# Changes to a helical minibinder against ribosomal protein uS5

The starting design was a 78-residue minibinder that laid two helices against bacterial uS5, a protein of the small ribosomal subunit.

Target sequence: MIQTRHKGEYEEKVLDLRRVTRVVAGGKRFRFRATLVLGNGKGKVGVGVSKGLDVADAIRKAKTDANKNMMEVPMKDRTIPHEVYAKYSAARVLIKPAVKGHGLRAGGAVRSVLLLAGVKDATAKVLGRTSNKLTNALAAIEALKQLRNLRTEERKNSITQEPKNDATTSITDKS

Starting design: DSRYSRRMREEIREELEPMIEEIEEEFEEMKGSSREEFREFSEEAYEVMRSFERLGVLPRRTRREVRRFKRELRRVIQ

Computed backbone of the complex, before any changes:
């Protein structure tokens, strides 16, 4: 049973906490929406959002959601391997690698995502006009997911390196 | 709650303080609504203020303000 390893493995950050009103038969009810980032500072990061009846409940549920959404960020020392760009709803985020010592130059929710992911040197720009912290954080996540695609592109490039592969018949195939 | 780091406690506090202010302003506006609506709002706000206190993130001055506001809410609920 995986009970876990816990000891300071993940840091948490509240990106947004809002009161929402729900109209029910007896009048207005207050509910809360929490948006959180979790990360280990070593290439794992996730964003979560949930509603709850009180703030503690919303945060607890959002933490569970962020855990479910954890992703691995390909890292190159203190930075990411290449420039990435993504959209999520109206949010648009561009993230560029930077040299050692540059520092993390990013603001808002995007900074929180990169910081908890462990990105120490990078520049990020929020190109969309929205200030929605959830969608900006999710755009950063979508951009970071593109870093895995570089490995797939590298694999494609390596097969163009040899002109002969066709010689071995197509058939065999085994697994 | 001691489960939250010092930074996270500060982040929660910064989000709660304007919320408390908004709820206090809404309370003043609700004085002009029906007695039943005002009572229901006050009951909900009271429980919300209790839940904020239980988080353990409010500074001393804000805790005093919340306690004072809770007394006001209680007068309406009664």
């Amino acid at each position: 049973m995986i009970q876990t390893r816990h000891k300071g493995e993940y840091e948490e950050k509240v990106l947004d906490l809002r009161r929402v009103t729900r109209v029910v038969a007896g009048g207005k009810r207050f509910r809360f929406r929490a948006t959180l980032v979790l990360g280990n500072g070593k290439g794992k990061v996730g964003v979560g959002v949930s509603k709850g009846l009180d703030v503690a409940d919303a945060i607890r549920k959002a933490k569970t959601d962020a855990n479910k959404n954890m992703m691995e960020v390909p890292m190159k020392d203190r930075t990411i391997p290449h420039e990435v760009y993504a959209k999520y709803s109206a949010a648009r985020v561009l993230i560029k690698p930077a040299v050692k010592g540059h520092g993390l130059r990013a603001g808002g929710a995007v900074r929180s995502v990169l910081l908890l992911a462990g990105v120490k040197d990078a520049t990020a720009k929020v190109l969309g006009r929205t200030s929605n912290k959830l969608t900006n954080a999710l755009a950063a996540i979508e951009a970071l997911k593109q870093l895995r695609n570089l490995r797939t592109e590298e694999r494609k490039n390596s097969i163009t390196q040899e002109p002969k592969n066709d010689a071995t018949t197509s058939i065999t195939d085994k697994s | 709650d001691s489960r939250y780091s010092r930074r996270m406690r500060e982040e929660i506090r910064e989000e709660l303080e304007p919320m408390i202010e908004e709820i206090e302003e809404e309370f003043e506006e609700m004085k002009g609504s029906s007695r039943e609506e005002f009572r229901e709002f006050s009951e909900e706000a009271y429980e919300v203020m209790r839940s904020f206190e239980r988080l353990g993130v409010l500074p001393r001055r804000t805790r005093r303000e919340v306690r004072r506001f809770k007394r006001e809410l209680r007068r309406v609920i009664q």

Helix 1 of the binder followed the target strand from E12 to R19, mixing hydrophobic contacts with salt bridges. Helix 2 covered the target's F30 and F32 and reached its V55 and A56. All structures and binding effects here were predicted by computation, and none was measured.

## Round 1: V48F

Introduced into helix 2, V48F gave a lower predicted affinity. Valine had rested against target F30 and F32, and phenylalanine kept both while reaching target R19. Binder L16 also gained contact with target L17. The ring may have been too bulky despite these additions, and the starting design remained the baseline.

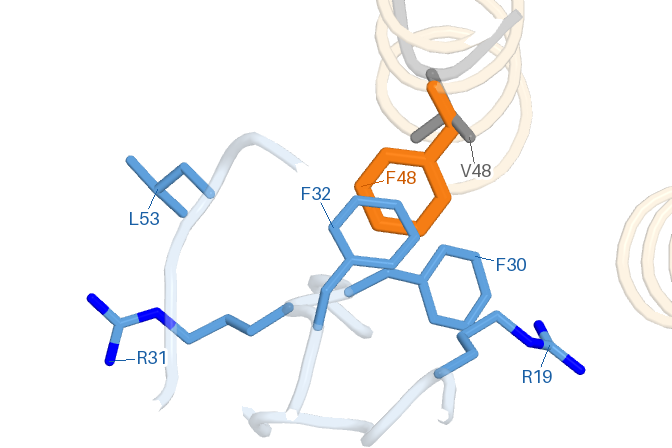
V48F beside target R19, F30 and F32, with the old side chain gray, the new one orange and target residues blue. In every panel, a dashed line is a polar contact in that particular model; a bond that most other predictions lack is treated as absent in the text.

## Round 2: L55F

With L55F, binding was expected to be far poorer. The helix 2 leucine had touched target V55 and A56, whereas phenylalanine met only V55. A rigid ring probably fitted this small hydrophobic patch less well, and the change was dropped.

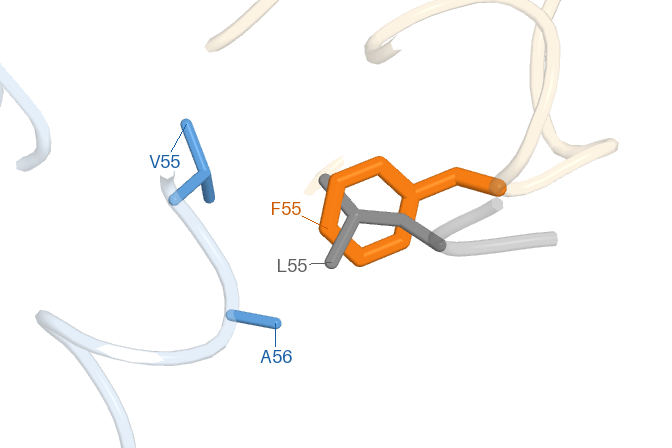
L55F beside target V55 and A56.

## Round 3: E11P

Computed affinity following E11P turned out lower. Glutamate had formed a salt bridge with target K13 and a hydrogen bond to the backbone of target V14. Proline only grazed those residues and may also have distorted helix 1, so E11 stayed.

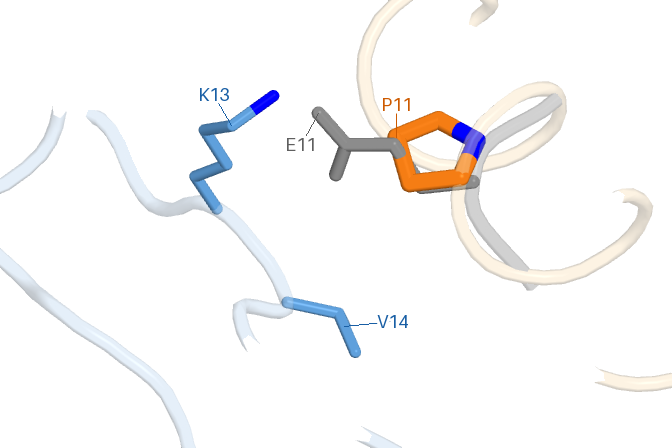
E11P with target K13 and V14.

## Round 4: V48T

As for V48T, the binder ended up with better predicted binding. Threonine, close to valine in shape but carrying a hydroxyl, kept the contacts with target F30 and F32. Elsewhere, binder Y4 met target I59 and binder E44 formed a salt bridge with target R29, so the benefit may have been indirect. V48T entered the baseline.

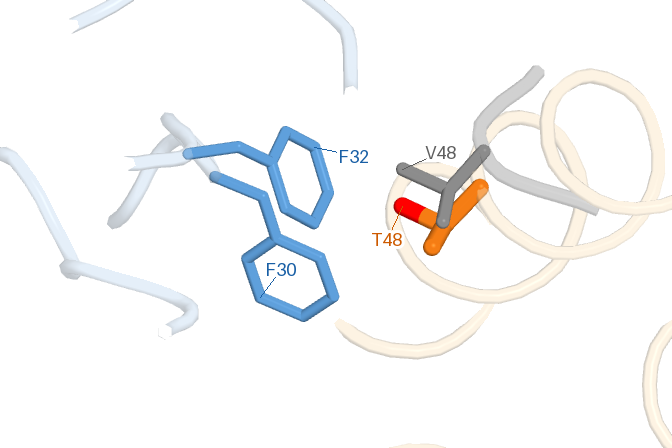
V48T against target F30 and F32.

## Round 5: M8Q

What M8Q did was reduce modelled binding. The helix 1 methionine had lain against target E12 and V14, while glutamine hydrogen-bonded to E12 and lost V14. That hydrophobic contact apparently mattered more than the new bond or the easing of repulsion between binder R7 and target K13. M8 was retained.

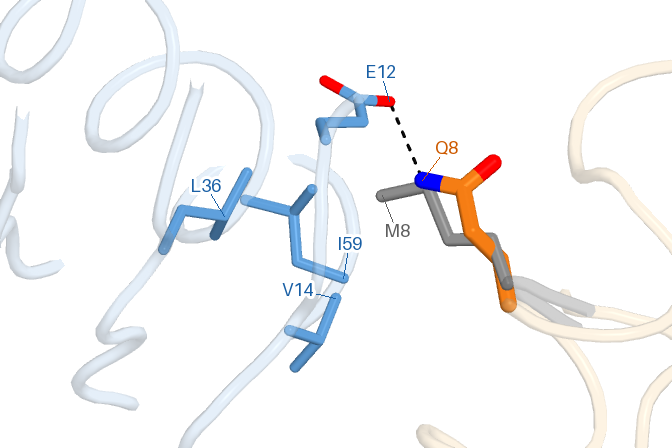
M8Q near target E12, V14, L36 and I59.

## Round 6: M19W

Placed in helix 1, M19W severely compromised predicted affinity and was discarded. Methionine had nestled among target L17, R18, R19 and F32. The tryptophan variant could not be positioned reliably, leaving its contacts unknown, though the large ring plausibly did not fit.

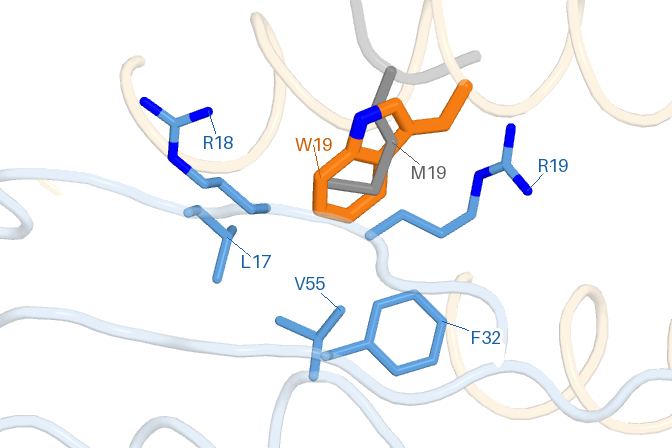
M19W among target L17, R18, R19 and F32.

## Round 7: E15R

With E15R, binding was expected to be comparable to the baseline. The helix 1 glutamate had bridged to target K133 but sat near the like charge of target D16. Arginine instead hydrogen-bonded to the backbone of target V14 and L15, while binder Y4 lost target I59. Gains and losses seemingly cancelled, and the change was not kept.

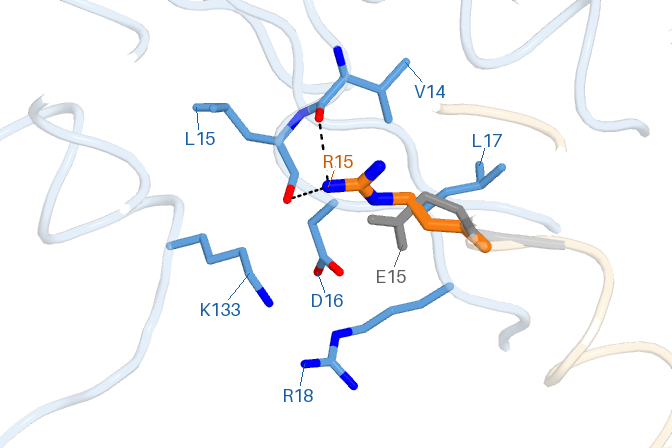
E15R alongside target V14 through R18 and K133.

## Round 8: M8I

Predicted affinity following M8I came out lower, and methionine stayed. Isoleucine touched target E12 but, like glutamine, lost target V14. This suggested that the position needed methionine's reach as well as its hydrophobicity.

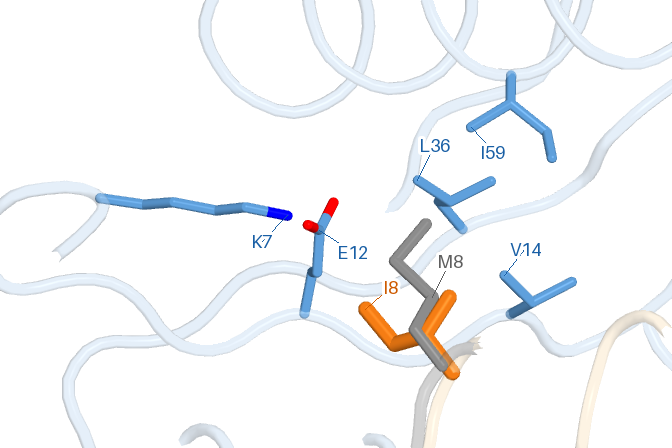
M8I near target E12, V14, L36 and I59.

## Round 9: E44R

As for E44R, the binder was modelled to bind far worse. The helix 2 glutamate had made a salt bridge with target R29 and a hydrogen bond to the backbone of target F30. Arginine traded these for a backbone bond to target K28, and binder R7 lost a salt bridge with target E11. Positive charge was probably unwelcome on this basic strand, and the change was dropped.

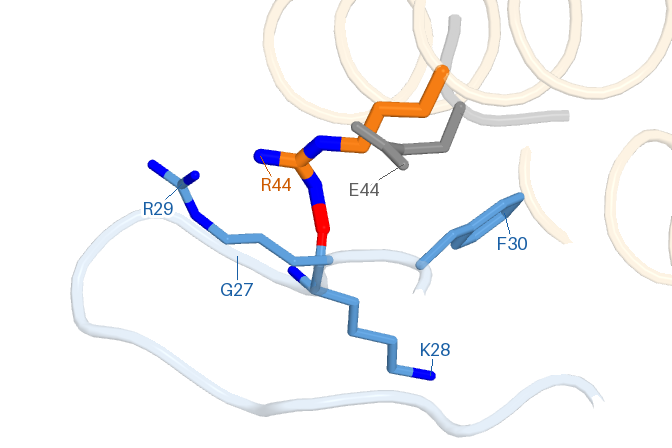
E44R beside target K28, R29 and F30.

## Round 10: E40D

What E40D did was boost predicted binding. The helix 2 glutamate had only brushed target G26 and G27, and the shorter aspartate just skimmed G26. These contacts did not explain the gain. E40D joined V48T in the baseline.

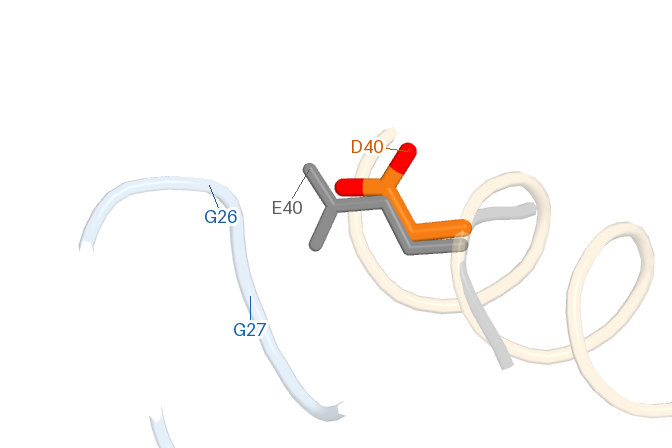
E40D near target G26 and G27.

## Round 11: S51M

Introduced into helix 2, S51M gave a much weaker computed affinity. Serine had scarcely reached target D54, whereas methionine pressed against target F32, D54 and V55. The longer side chain may have crowded a surface already occupied by binder F52, and serine was kept.

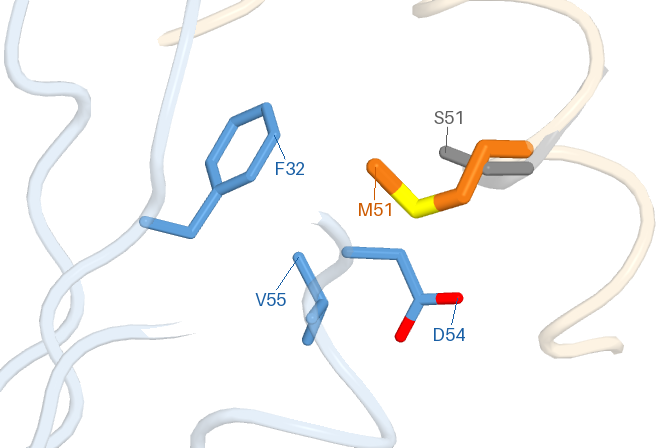
S51M with target F32, D54 and V55.

## Round 12: F52Y

Once F52Y was made, binding was predicted to be far poorer. Both rings lay against target F32 and V55, so the contacts offered no explanation. One possibility was the cost of burying a hydroxyl in hydrophobic surroundings. Helix 2 kept F52.

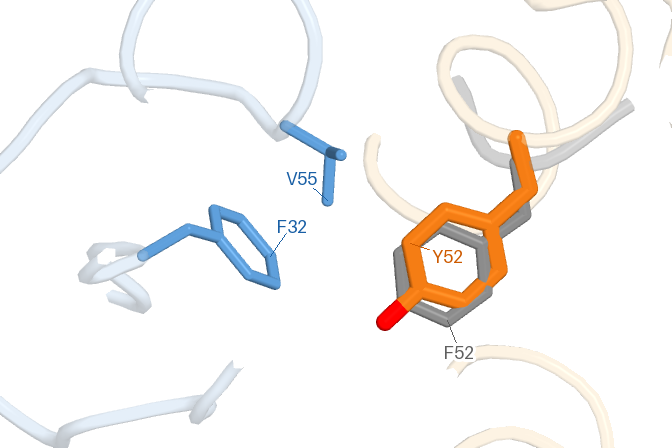
F52Y against target F32 and V55.

## Round 13: L55V

Modelled affinity following L55V turned out lower. Valine held on to target V55 but lost target A56, as phenylalanine had. Leucine seemed to have the shape needed to span both, and it stayed.

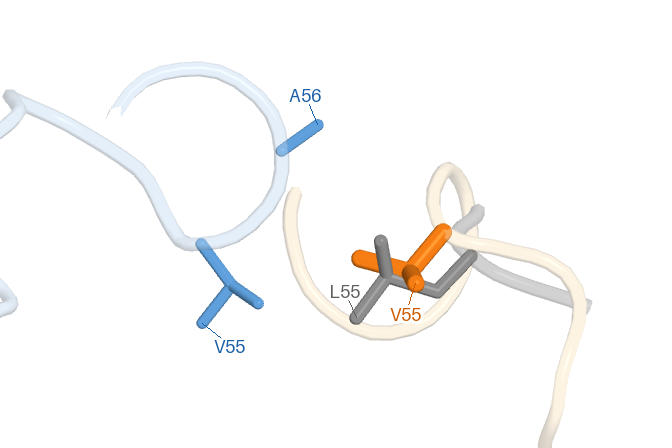
L55V beside target V55 and A56.

## Round 14: E15F

As for E15F, the binder ended up with stronger predicted binding. In this baseline, glutamate had touched target L17 and bridged to target R18 and K133, still close to the target's acidic D16. Phenylalanine gave up the bridges and lay along target V14, L15, D16 and L17. Broader packing without charge repulsion probably outweighed the loss, and E15F was carried forward.

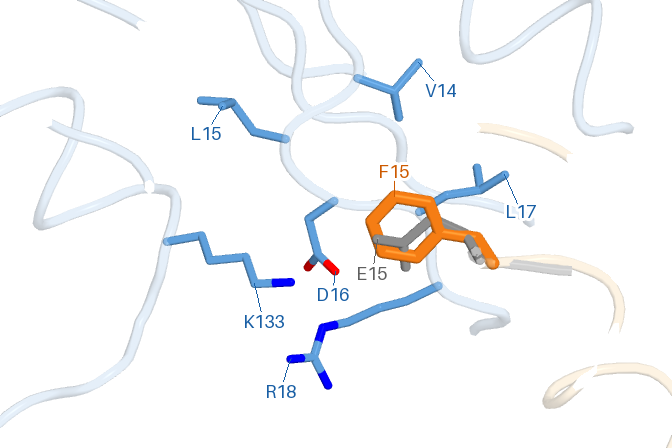
E15F alongside target V14 through R18 and K133.

## Round 15: E44K

What E44K did was reduce computed binding. Like arginine, lysine bonded to the backbone of target K28 and forfeited the salt bridge with target R29. It also lost target F30 altogether. The result again pointed to a preference for an acid here, and E44 remained.

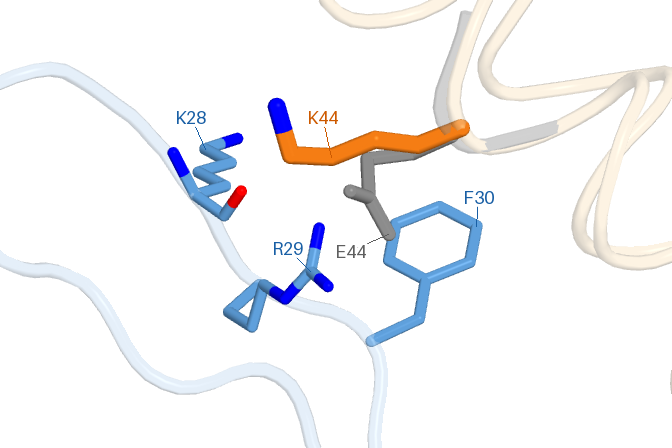
E44K beside target K28, R29 and F30.

## Round 16: E26R

Introduced into helix 1, E26R sharply lowered predicted affinity. Glutamate had paired with target R19, whereas arginine sat near the like charge of target R22. Binder M19 also lost target R19, and binder E44 lost its bridge to target R29, suggesting that the charge reversal unsettled the wider interface. The baseline was unchanged.

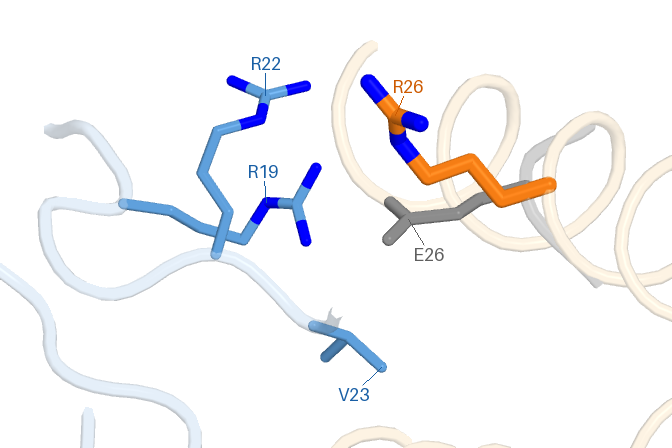
E26R near target R19, R22 and V23.

## Round 17: E22W

With E22W, binding was expected to be much poorer. The helix 1 glutamate had formed a salt bridge with target R19, while tryptophan found no lasting contact with the target. An electrostatic anchor was apparently lost with nothing in return, and the change was dropped.

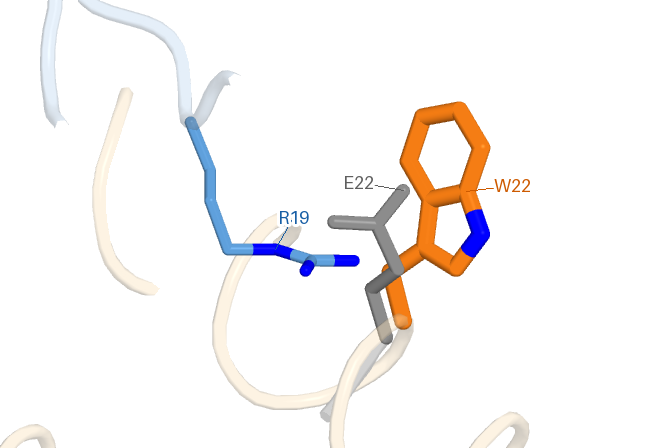
E22W beside target R19.

## Final design: E15F+E40D+V48T

The best design was the baseline reached in round 14. It was predicted to bind far better than the starting design, with a confidently modelled interface.

Final sequence: DSRYSRRMREEIREFLEPMIEEIEEEFEEMKGSSREEFRDFSEEAYETMRSFERLGVLPRRTRREVRRFKRELRRVIQ

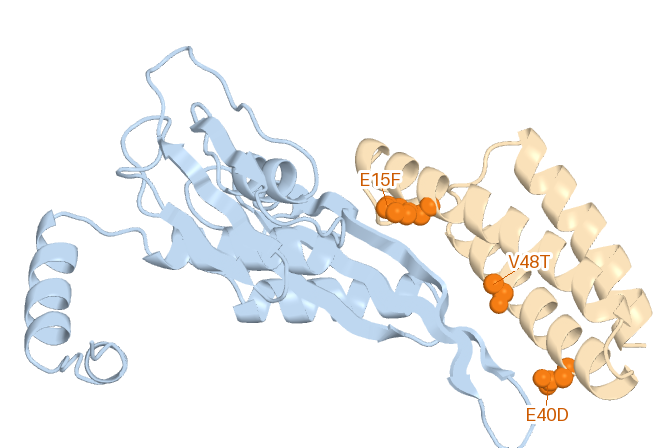
The final complex, with the target pale blue, the binder pale orange and the side chains of E15F+E40D+V48T as orange spheres.

## What uS5 wanted from a binder

On helix 1, the predictions favored hydrophobic side chains along the target strand: M8 reaching target V14, F15 covering target V14 through L17, and a flexible M19 beside target L17 and F32. On helix 2, they favored F41, a compact T48 and F52 over the target's F30 and F32 patch, with L55 spanning target V55 and A56 and a small residue at position 51.

Around this core, they favored acids facing the target's basic residues: binder E11 with target K13, binder E22 and E26 with target R19, and binder E44 with target R29. Aspartate was preferred to glutamate at binder position 40, for unclear reasons.

The predictions argued against positive charge at binder positions 26 and 44, proline at 11, tryptophan at 22, tyrosine at 52, and extra bulk at 19, 48, 51 and 55. Fit appeared to matter more than added contact, since larger side chains at 48 and 51 touched more of the target yet were predicted to weaken binding.